# Fitting a minibinder to the loops of a Nudix hydrolase domain

A phenylalanine sits in a loop of our target, a Nudix hydrolase domain-containing protein, with two prolines right behind it. Side chains from the second and third helices of a 67-residue minibinder gather around its ring.

Target sequence: MADEGGYRNPALAVDAVSVREGPRGLQVLLITRGFPPYEGRLAFPGGFVERGEDPETAVLRELSEETGIEGSNPELFAVRGDPNRDPRKHIVSIFYRVRVDADAIPEAGDDARDAEWIDLEGLVAEQLAGDHYSIIEELRK

Starting binder: MTAEELRRELGWMFEEWLQILIDFVNNPGSKDLRRRVKHVLRFFELVGMNANDMKAIAIIRQLLAEN

In silico complex, binder last:
């Protein structure tokens, strides 16, 4: 009761968009979701910004937690805030372009089945969780 | 706590997650269901949903602690 406060804001998530040059063109770092919603689909590594945490700090933390990779230089890439984009609740996501070493080898974290570098060219909408394919489309521009 | 009671109190939540909670109440010793329930509960804690204070969630936490 007393904890309701004055605001019922959407949750804030952050997602890391990391690219590298691969043998057949650009690759993106993606995880396979291990839990609903969109279990089994590919997604950018990410998670929620915690209370008191800077979003740029959060995206580097989540990247490390989900892939074992240490990133740097987060730069704003896109924002997705449609109230219905996530079936759990209204979640606004900030997508950051994050630099990682081209030779980095991902290891999936607790909430993901896998983490891997995937060729950008071959990805189709049905492979991606939620609205993450729209970010793939932005990368192709 | 029964499936009907859970659906009445938590019918607003994402259905796949509600089903995880229902399955857990019916089989609280399952290690896989315990892990999945912990994931749902962590989400409620991280995003500050009103669900954290609900009676049904308190019962789920107690059942989780007992097994």
């Amino acid at each position: 009761m007393a904890d309701e406060g004055g605001y019922r804001n959407p949750a804030l998530a952050v997602d890391a968009v990391s690219v590298r040059e691969g043998p057949r063109g650009l690759q993106v770092l993606l995880i396979t979701r291990g839990f609903p919603p969109y279990e089994g689909r590919l997604a950018f590594p990410g998670g929620f910004v915690e209370r008191g945490e800077d979003p740029e700090t959060a995206v580097l933390r989540e990247l490390s937690e989900e892939t074992g990779i240490e990133g740097s230089n987060p730069e704003l890439f896109a924002v997705r805030g449609d109230p219905n984009r996530d079936p759990r609740k209204h979640i606004v996501s900030i997508f950051y372009r994050v630099r990682v070493d081209a030779d980095a080898i991902p290891e999936a974290g607790d909430d993901a089945r896998d983490a891997e570098w995937i060729d950008l060219e071959g990805l189709v909408a049905e492979q991606l969780a939620g609205d993450h394919y729209s970010i793939i489309e932005e990368l192709r521009k | 706590m029964t499936a009907e009671e859970l659906r009445r109190e938590l019918g607003w939540m994402f259905e796949e997650w509600l089903q995880i909670l229902i399955d857990f109440v019916n089989n609280p010793g399952s290690k896989d269901l315990r892990r999945r329930v912990k994931h749902v509960l962590r989400f409620f804690e991280l995003v500050g949903m009103n669900a954290n204070d609900m009676k049904a969630i308190a019962i789920i936490r107690q059942l989780l602690a007992e097994n």

That phenylalanine is the target's F35, followed by P36 and P37. The site also includes a loop carrying P87, R88 and K89, and the strand residues A11 and F48.

All structures and binding changes here are computational predictions, not experimental observations. Each variant is made from and compared with the template, meaning the best design so far.

## 1. H39I

Binder H39, in helix 3, rests against target F35 and D111. With isoleucine in its place, computed binding goes down. The variant has no reliable pose, so contacts cannot explain the loss, though a β-branched side chain may fit this helical position poorly.

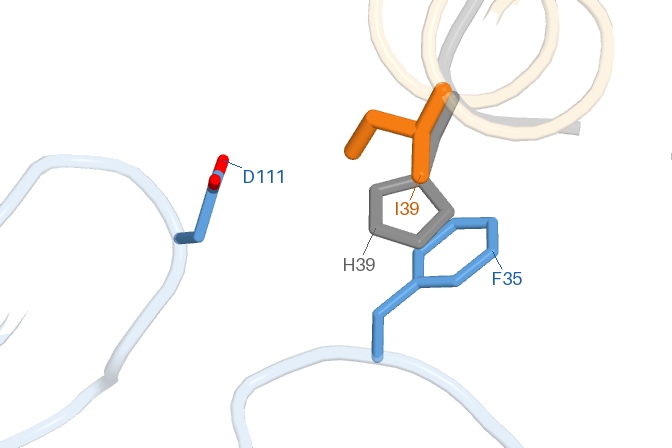
H39I beside target F35 and D111, with the old side chain gray, the new one orange and target residues blue. Dashes in these pictures mark polar contacts in a single prediction; the text goes by what most predictions agree on, which may be fewer bonds.

## 2. F14V

Valine replaces the binder's loop residue F14, which touches target P36, P37, P87 and R88. Computed binding drops, and the binder's placement becomes uncertain. Valine is probably too short to span the two target loops.

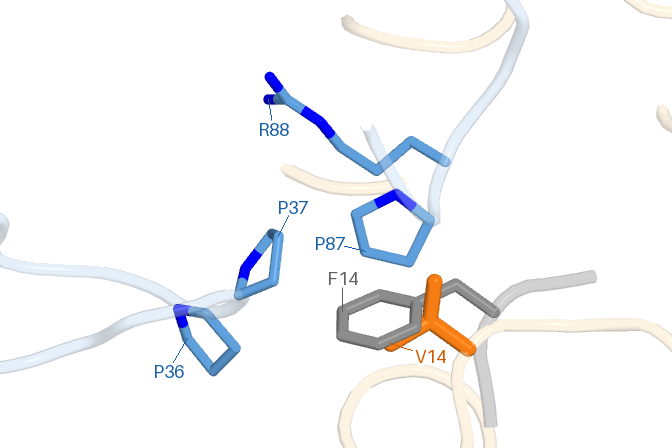
F14V with target P36, P37, P87 and R88.

## 3. E16L

Binder E16, in helix 2, lies against target P36. Changing it to leucine sends computed binding sharply down. No dependable pose emerges, and the original proline contact alone does not explain so large an effect.

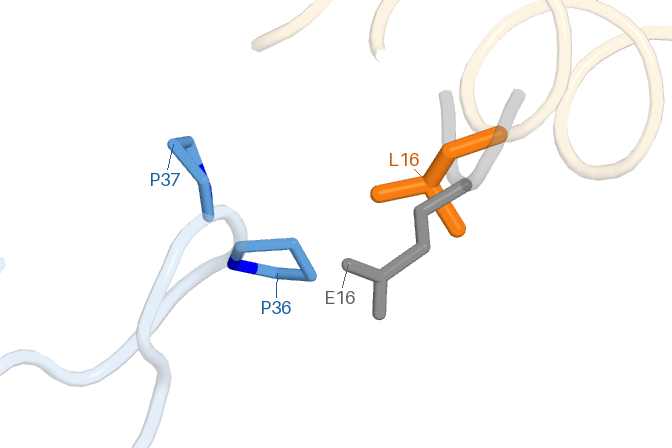
E16L laid onto the template's pose, near target P36 and P37.

## 4. R36Q

Binder R36, in helix 3, leans on target F35 and forms a salt bridge with target E39. Glutamine leaves computed binding about the same. It keeps the F35 contact without the bridge, suggesting that this charge pair adds little.

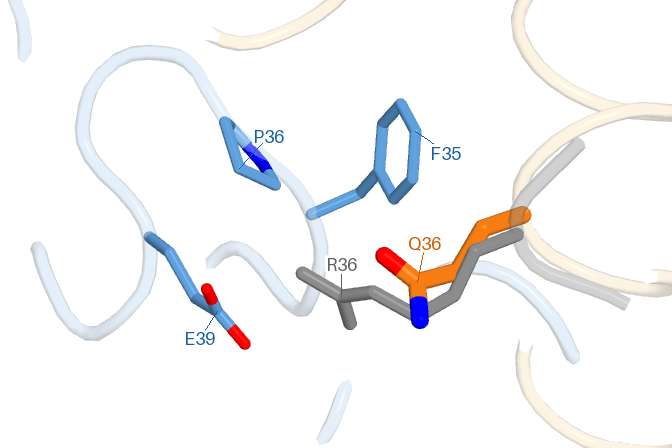
R36Q with target F35, P36 and E39.

## 5. E16V

Valine takes the place of binder E16, next to target P36. Computed binding falls steeply, with no trustworthy pose. As with leucine, losing the carboxylate may be the cause.

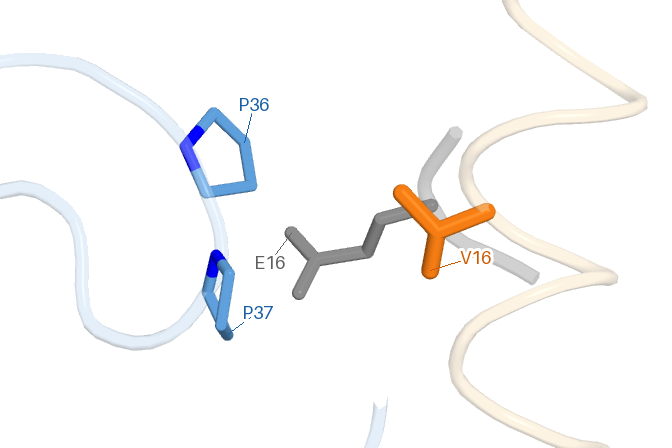
E16V overlaid on the template's pose, with target P36 and P37.

## 6. I20V

Binder I20 touches target F35 from helix 2, and valine shortens it by one carbon. Computed binding goes down. The resulting complex is uncertain, but isoleucine's extra reach may help it meet the target loop.

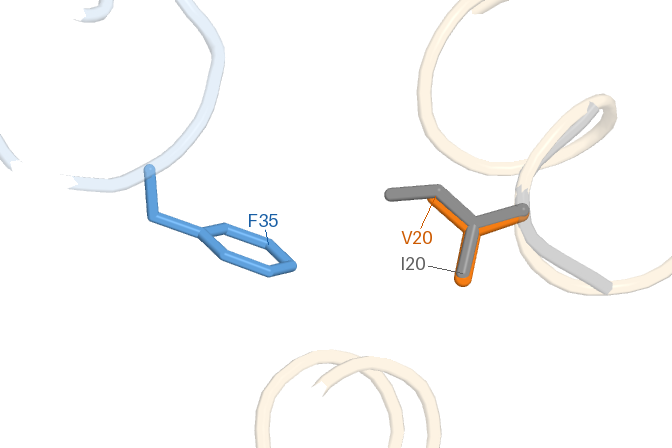
I20V laid onto the template's pose, beside target F35.

## 7. E16Y

This substitution puts tyrosine where binder E16 meets target P36. The result is a large drop in computed binding and no convincing placement. A ring with a polar hydroxyl apparently cannot stand in for the acid.

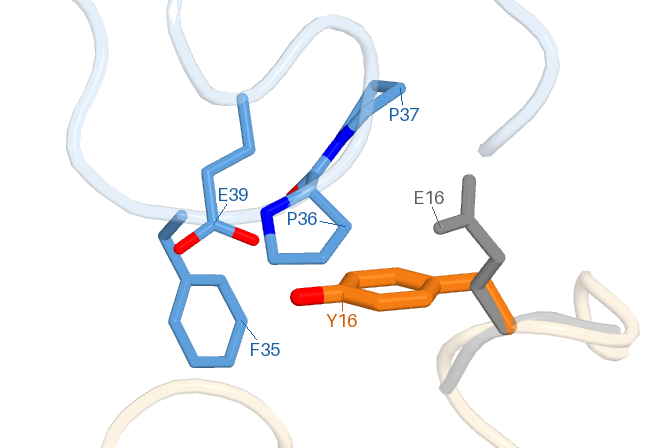
E16Y overlaid on the template's pose, with target F35, P36, P37 and E39.

## 8. E16K

Lysine reverses the charge of binder E16, alongside target P36. Computed binding goes far down, again without a reliable pose. Aliphatic, aromatic and positive replacements all fare badly, which points to a need for glutamate's charge or shape, although no salt bridge to the target accounts for it.

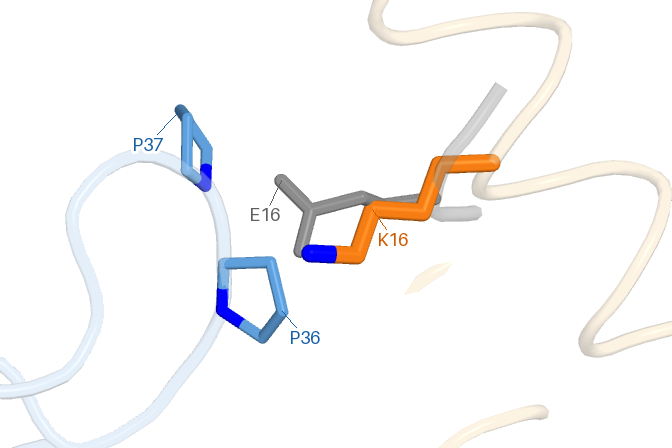
E16K laid onto the template's pose, near target P36 and P37.

## 9. R36I

Isoleucine replaces binder R36, the partner of target F35 and E39. Computed binding holds roughly steady. I36 only grazes target F35 and P36, while binder W17, I20 and V40 lose their contacts with F35. The packing around that ring seems able to shift at little cost.

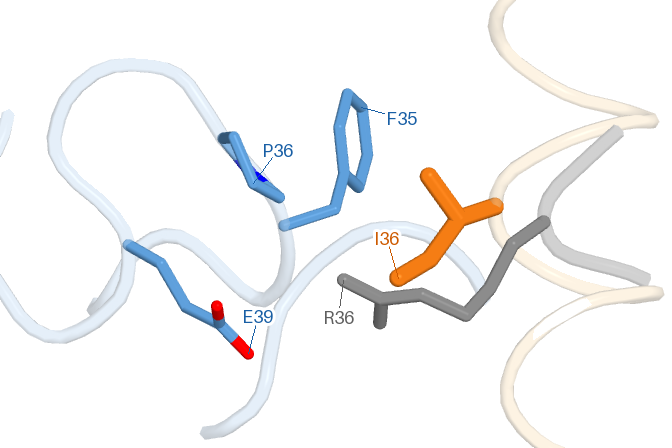
R36I with target F35, P36 and E39.

## 10. N26E

Binder N26, in helix 2, has no lasting contact with the target. As glutamate, it leaves computed binding essentially unchanged. The new side chain finds no partner either, probably because it lies outside the interface.

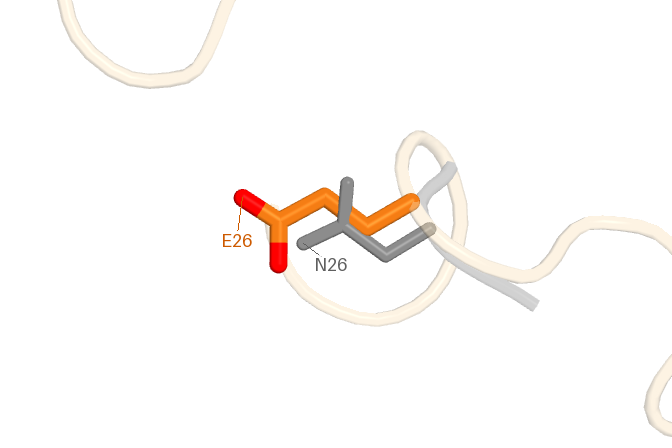
N26E, with no target residue close enough to draw.

## 11. R36N

Binder R36, which reaches target F35 and E39, becomes the much shorter asparagine. Computed binding stays level. N36 still touches F35, adding to the evidence that the salt bridge is dispensable.

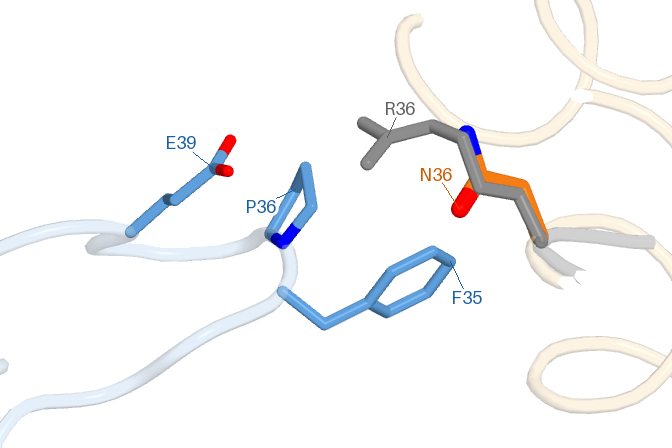
R36N with target F35, P36 and E39.

## 12. H39L

Leucine goes in for binder H39, against target F35 and D111. There is no appreciable change in computed binding. L39 keeps F35 and lets go of D111. Leucine suits helices better than isoleucine and branches farther from the backbone, which may explain why these isomers fare differently.

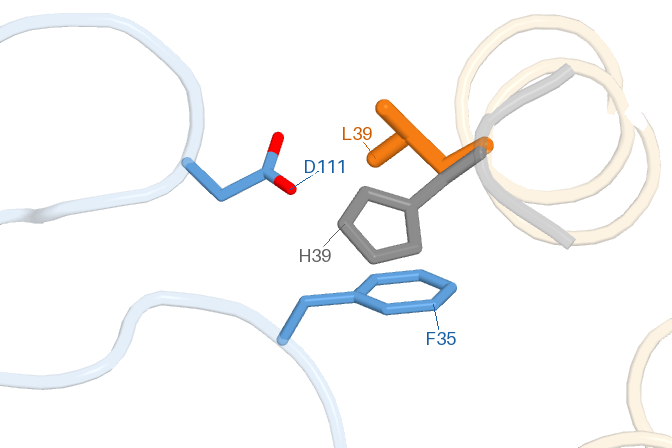
H39L beside target F35 and D111.

## 13. F43M

Binder F43, in helix 3, sits against target F48 and R88. Methionine gives about the same computed binding. M43 retains only F48, but binder L46 now touches target E50, and binder V47 makes a backbone hydrogen bond to target K89. These gains may offset the lost ring. The starting design remains the template.

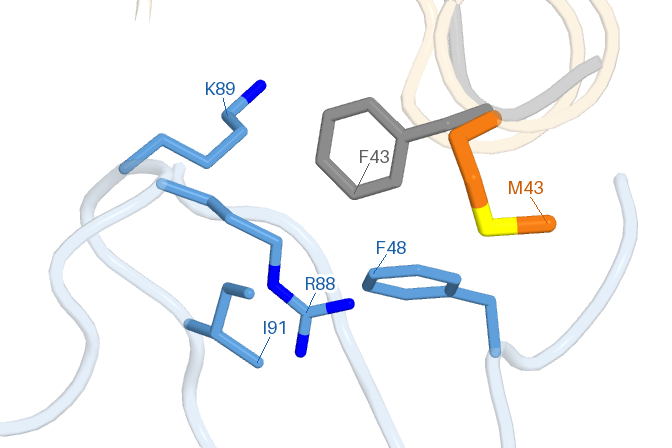
F43M with target F48, R88, K89 and I91.

## 14. W17Y

Binder W17, in helix 2, contacts target F35, P36 and R88 and hydrogen-bonds to the P36 backbone. With tyrosine there, computed binding goes up sharply, and this variant becomes the template.

Y17 preserves those interactions and adds a hydrogen bond to target R88, while binder L46 settles against target F48. Tyrosine's hydroxyl can both donate and accept a hydrogen bond, whereas tryptophan's ring NH only donates. That probably lets it tie the two target loops together.

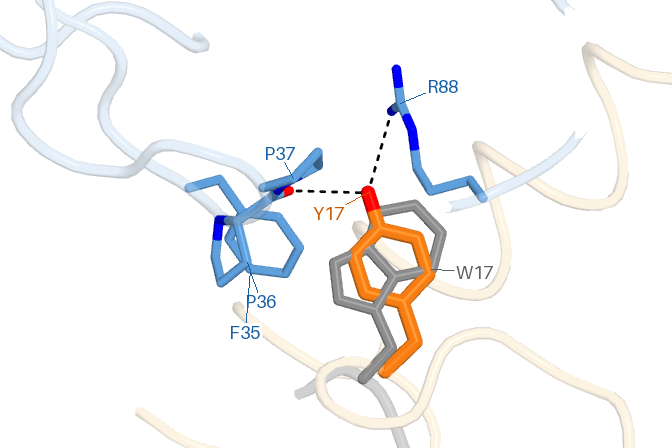
W17Y with target F35, P36, P37 and R88.

## 15. F14Y

Tyrosine adds a hydroxyl to binder F14, which lies among target P36, P37, P87 and R88. Computed binding hardly moves, so the template keeps F14. Y14 holds all but the P36 contact, suggesting that the ring does the work.

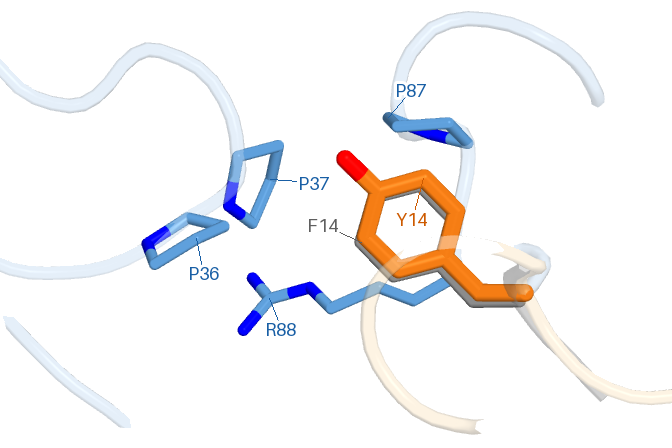
F14Y with target P36, P37, P87 and R88.

## 16. F44Y

Binder F44, a helix 3 residue with no consistent target contact, changes to tyrosine. Computed binding rises, and F44Y joins W17Y in the template.

Y44 does not steadily touch the target either. Elsewhere, binder R35 gains a contact with target F35, while binder Y17, I20 and V40 lose theirs. The helices may have shifted, but the contacts do not clearly explain the gain.

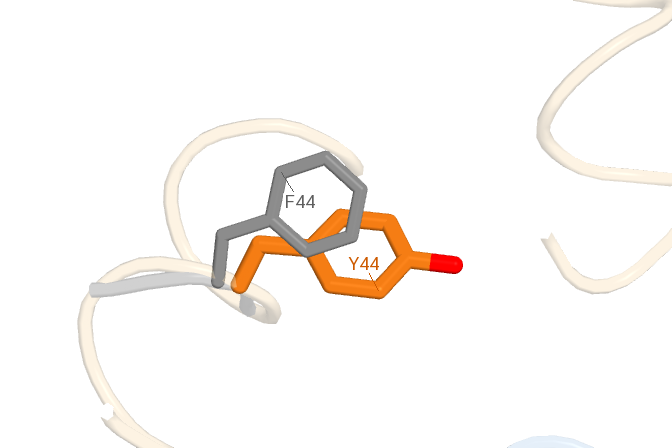
F44Y, with no target residue near enough to show.

## 17. M49D

The binder's loop residue M49 touches target K89 in the starting design but has no stable target partner in the current template. Substituting aspartate drives computed binding far up, and M49D is carried forward.

D49 forms a salt bridge with target K89, as does binder D53 in helix 4. Surrounding the lysine's positive tip with carboxylates is the likely source of the gain.

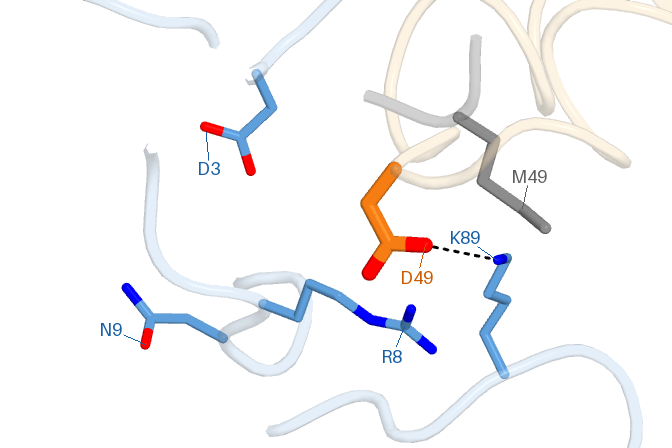
M49D with target D3, R8, N9 and K89.

## 18. Y17E

Glutamate replaces binder Y17, which nestles against target P36 and R88 and hydrogen-bonds to both. Computed binding goes down. E17 touches R88 and forms a salt bridge with it, but position 17 and binder F14 both lose hold of P36. A charge pair with one loop seems a poor trade for a link between both.

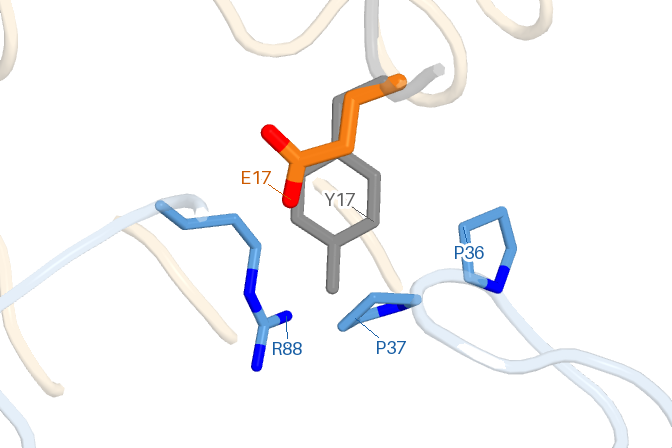
Y17E with target P36, P37 and R88.

## 19. F14S

Binder F14, still against target P36, P37, P87 and R88, becomes serine. Computed binding falls. S14 merely brushes R88, and binder Y17 loses its hydrogen bond to the target's P36 backbone. Together with the valine and tyrosine results, this suggests that a ring here fills the space between the loops and helps seat Y17.

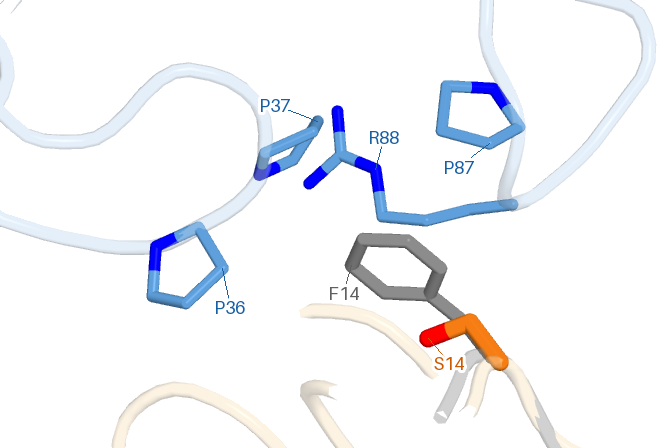
F14S with target P36, P37, P87 and R88.

## What this target wants

The best design carries W17Y, F44Y and M49D. Its computed binding is far above that of the start, and its interface is predicted with confidence.

Final binder: MTAEELRRELGWMFEEYLQILIDFVNNPGSKDLRRRVKHVLRFYELVGDNANDMKAIAIIRQLLAEN

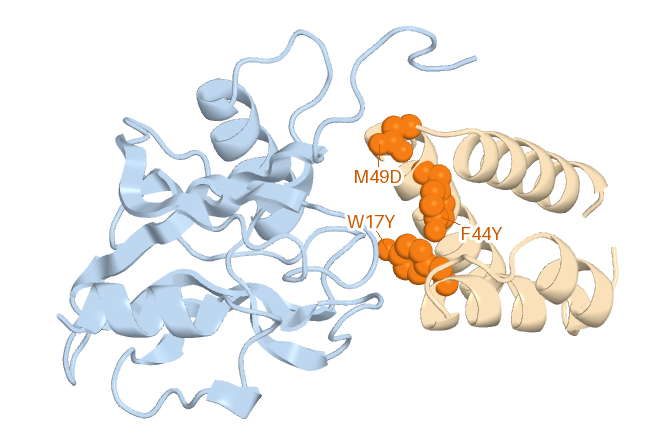
The final complex, with the target pale blue, the binder pale orange and side chains that differ from the start as orange spheres.

The predictions favor a binder that spans the target's P36 and R88 loops with aromatic rings: phenylalanine or tyrosine at position 14, and tyrosine at 17 to hydrogen-bond to both sides. They also favor aspartate at binder position 49, joining D53 around target K89. For less clear reasons, they prefer tyrosine at 44 and strongly prefer glutamate at 16.

Binder I20 supplies nonpolar contact with target P36, while binder F43, L46 and V47 cover target F48, with methionine tolerated at 43. Positions facing target F35 allow some freedom: 36 accepts glutamine, asparagine or isoleucine, and 39 accepts leucine.

The binder changes to avoid, as far as predicted binding goes, are replacing E16, shrinking the side chain at 14 or 20, putting isoleucine at 39, and trading the ring at 17 for an acid.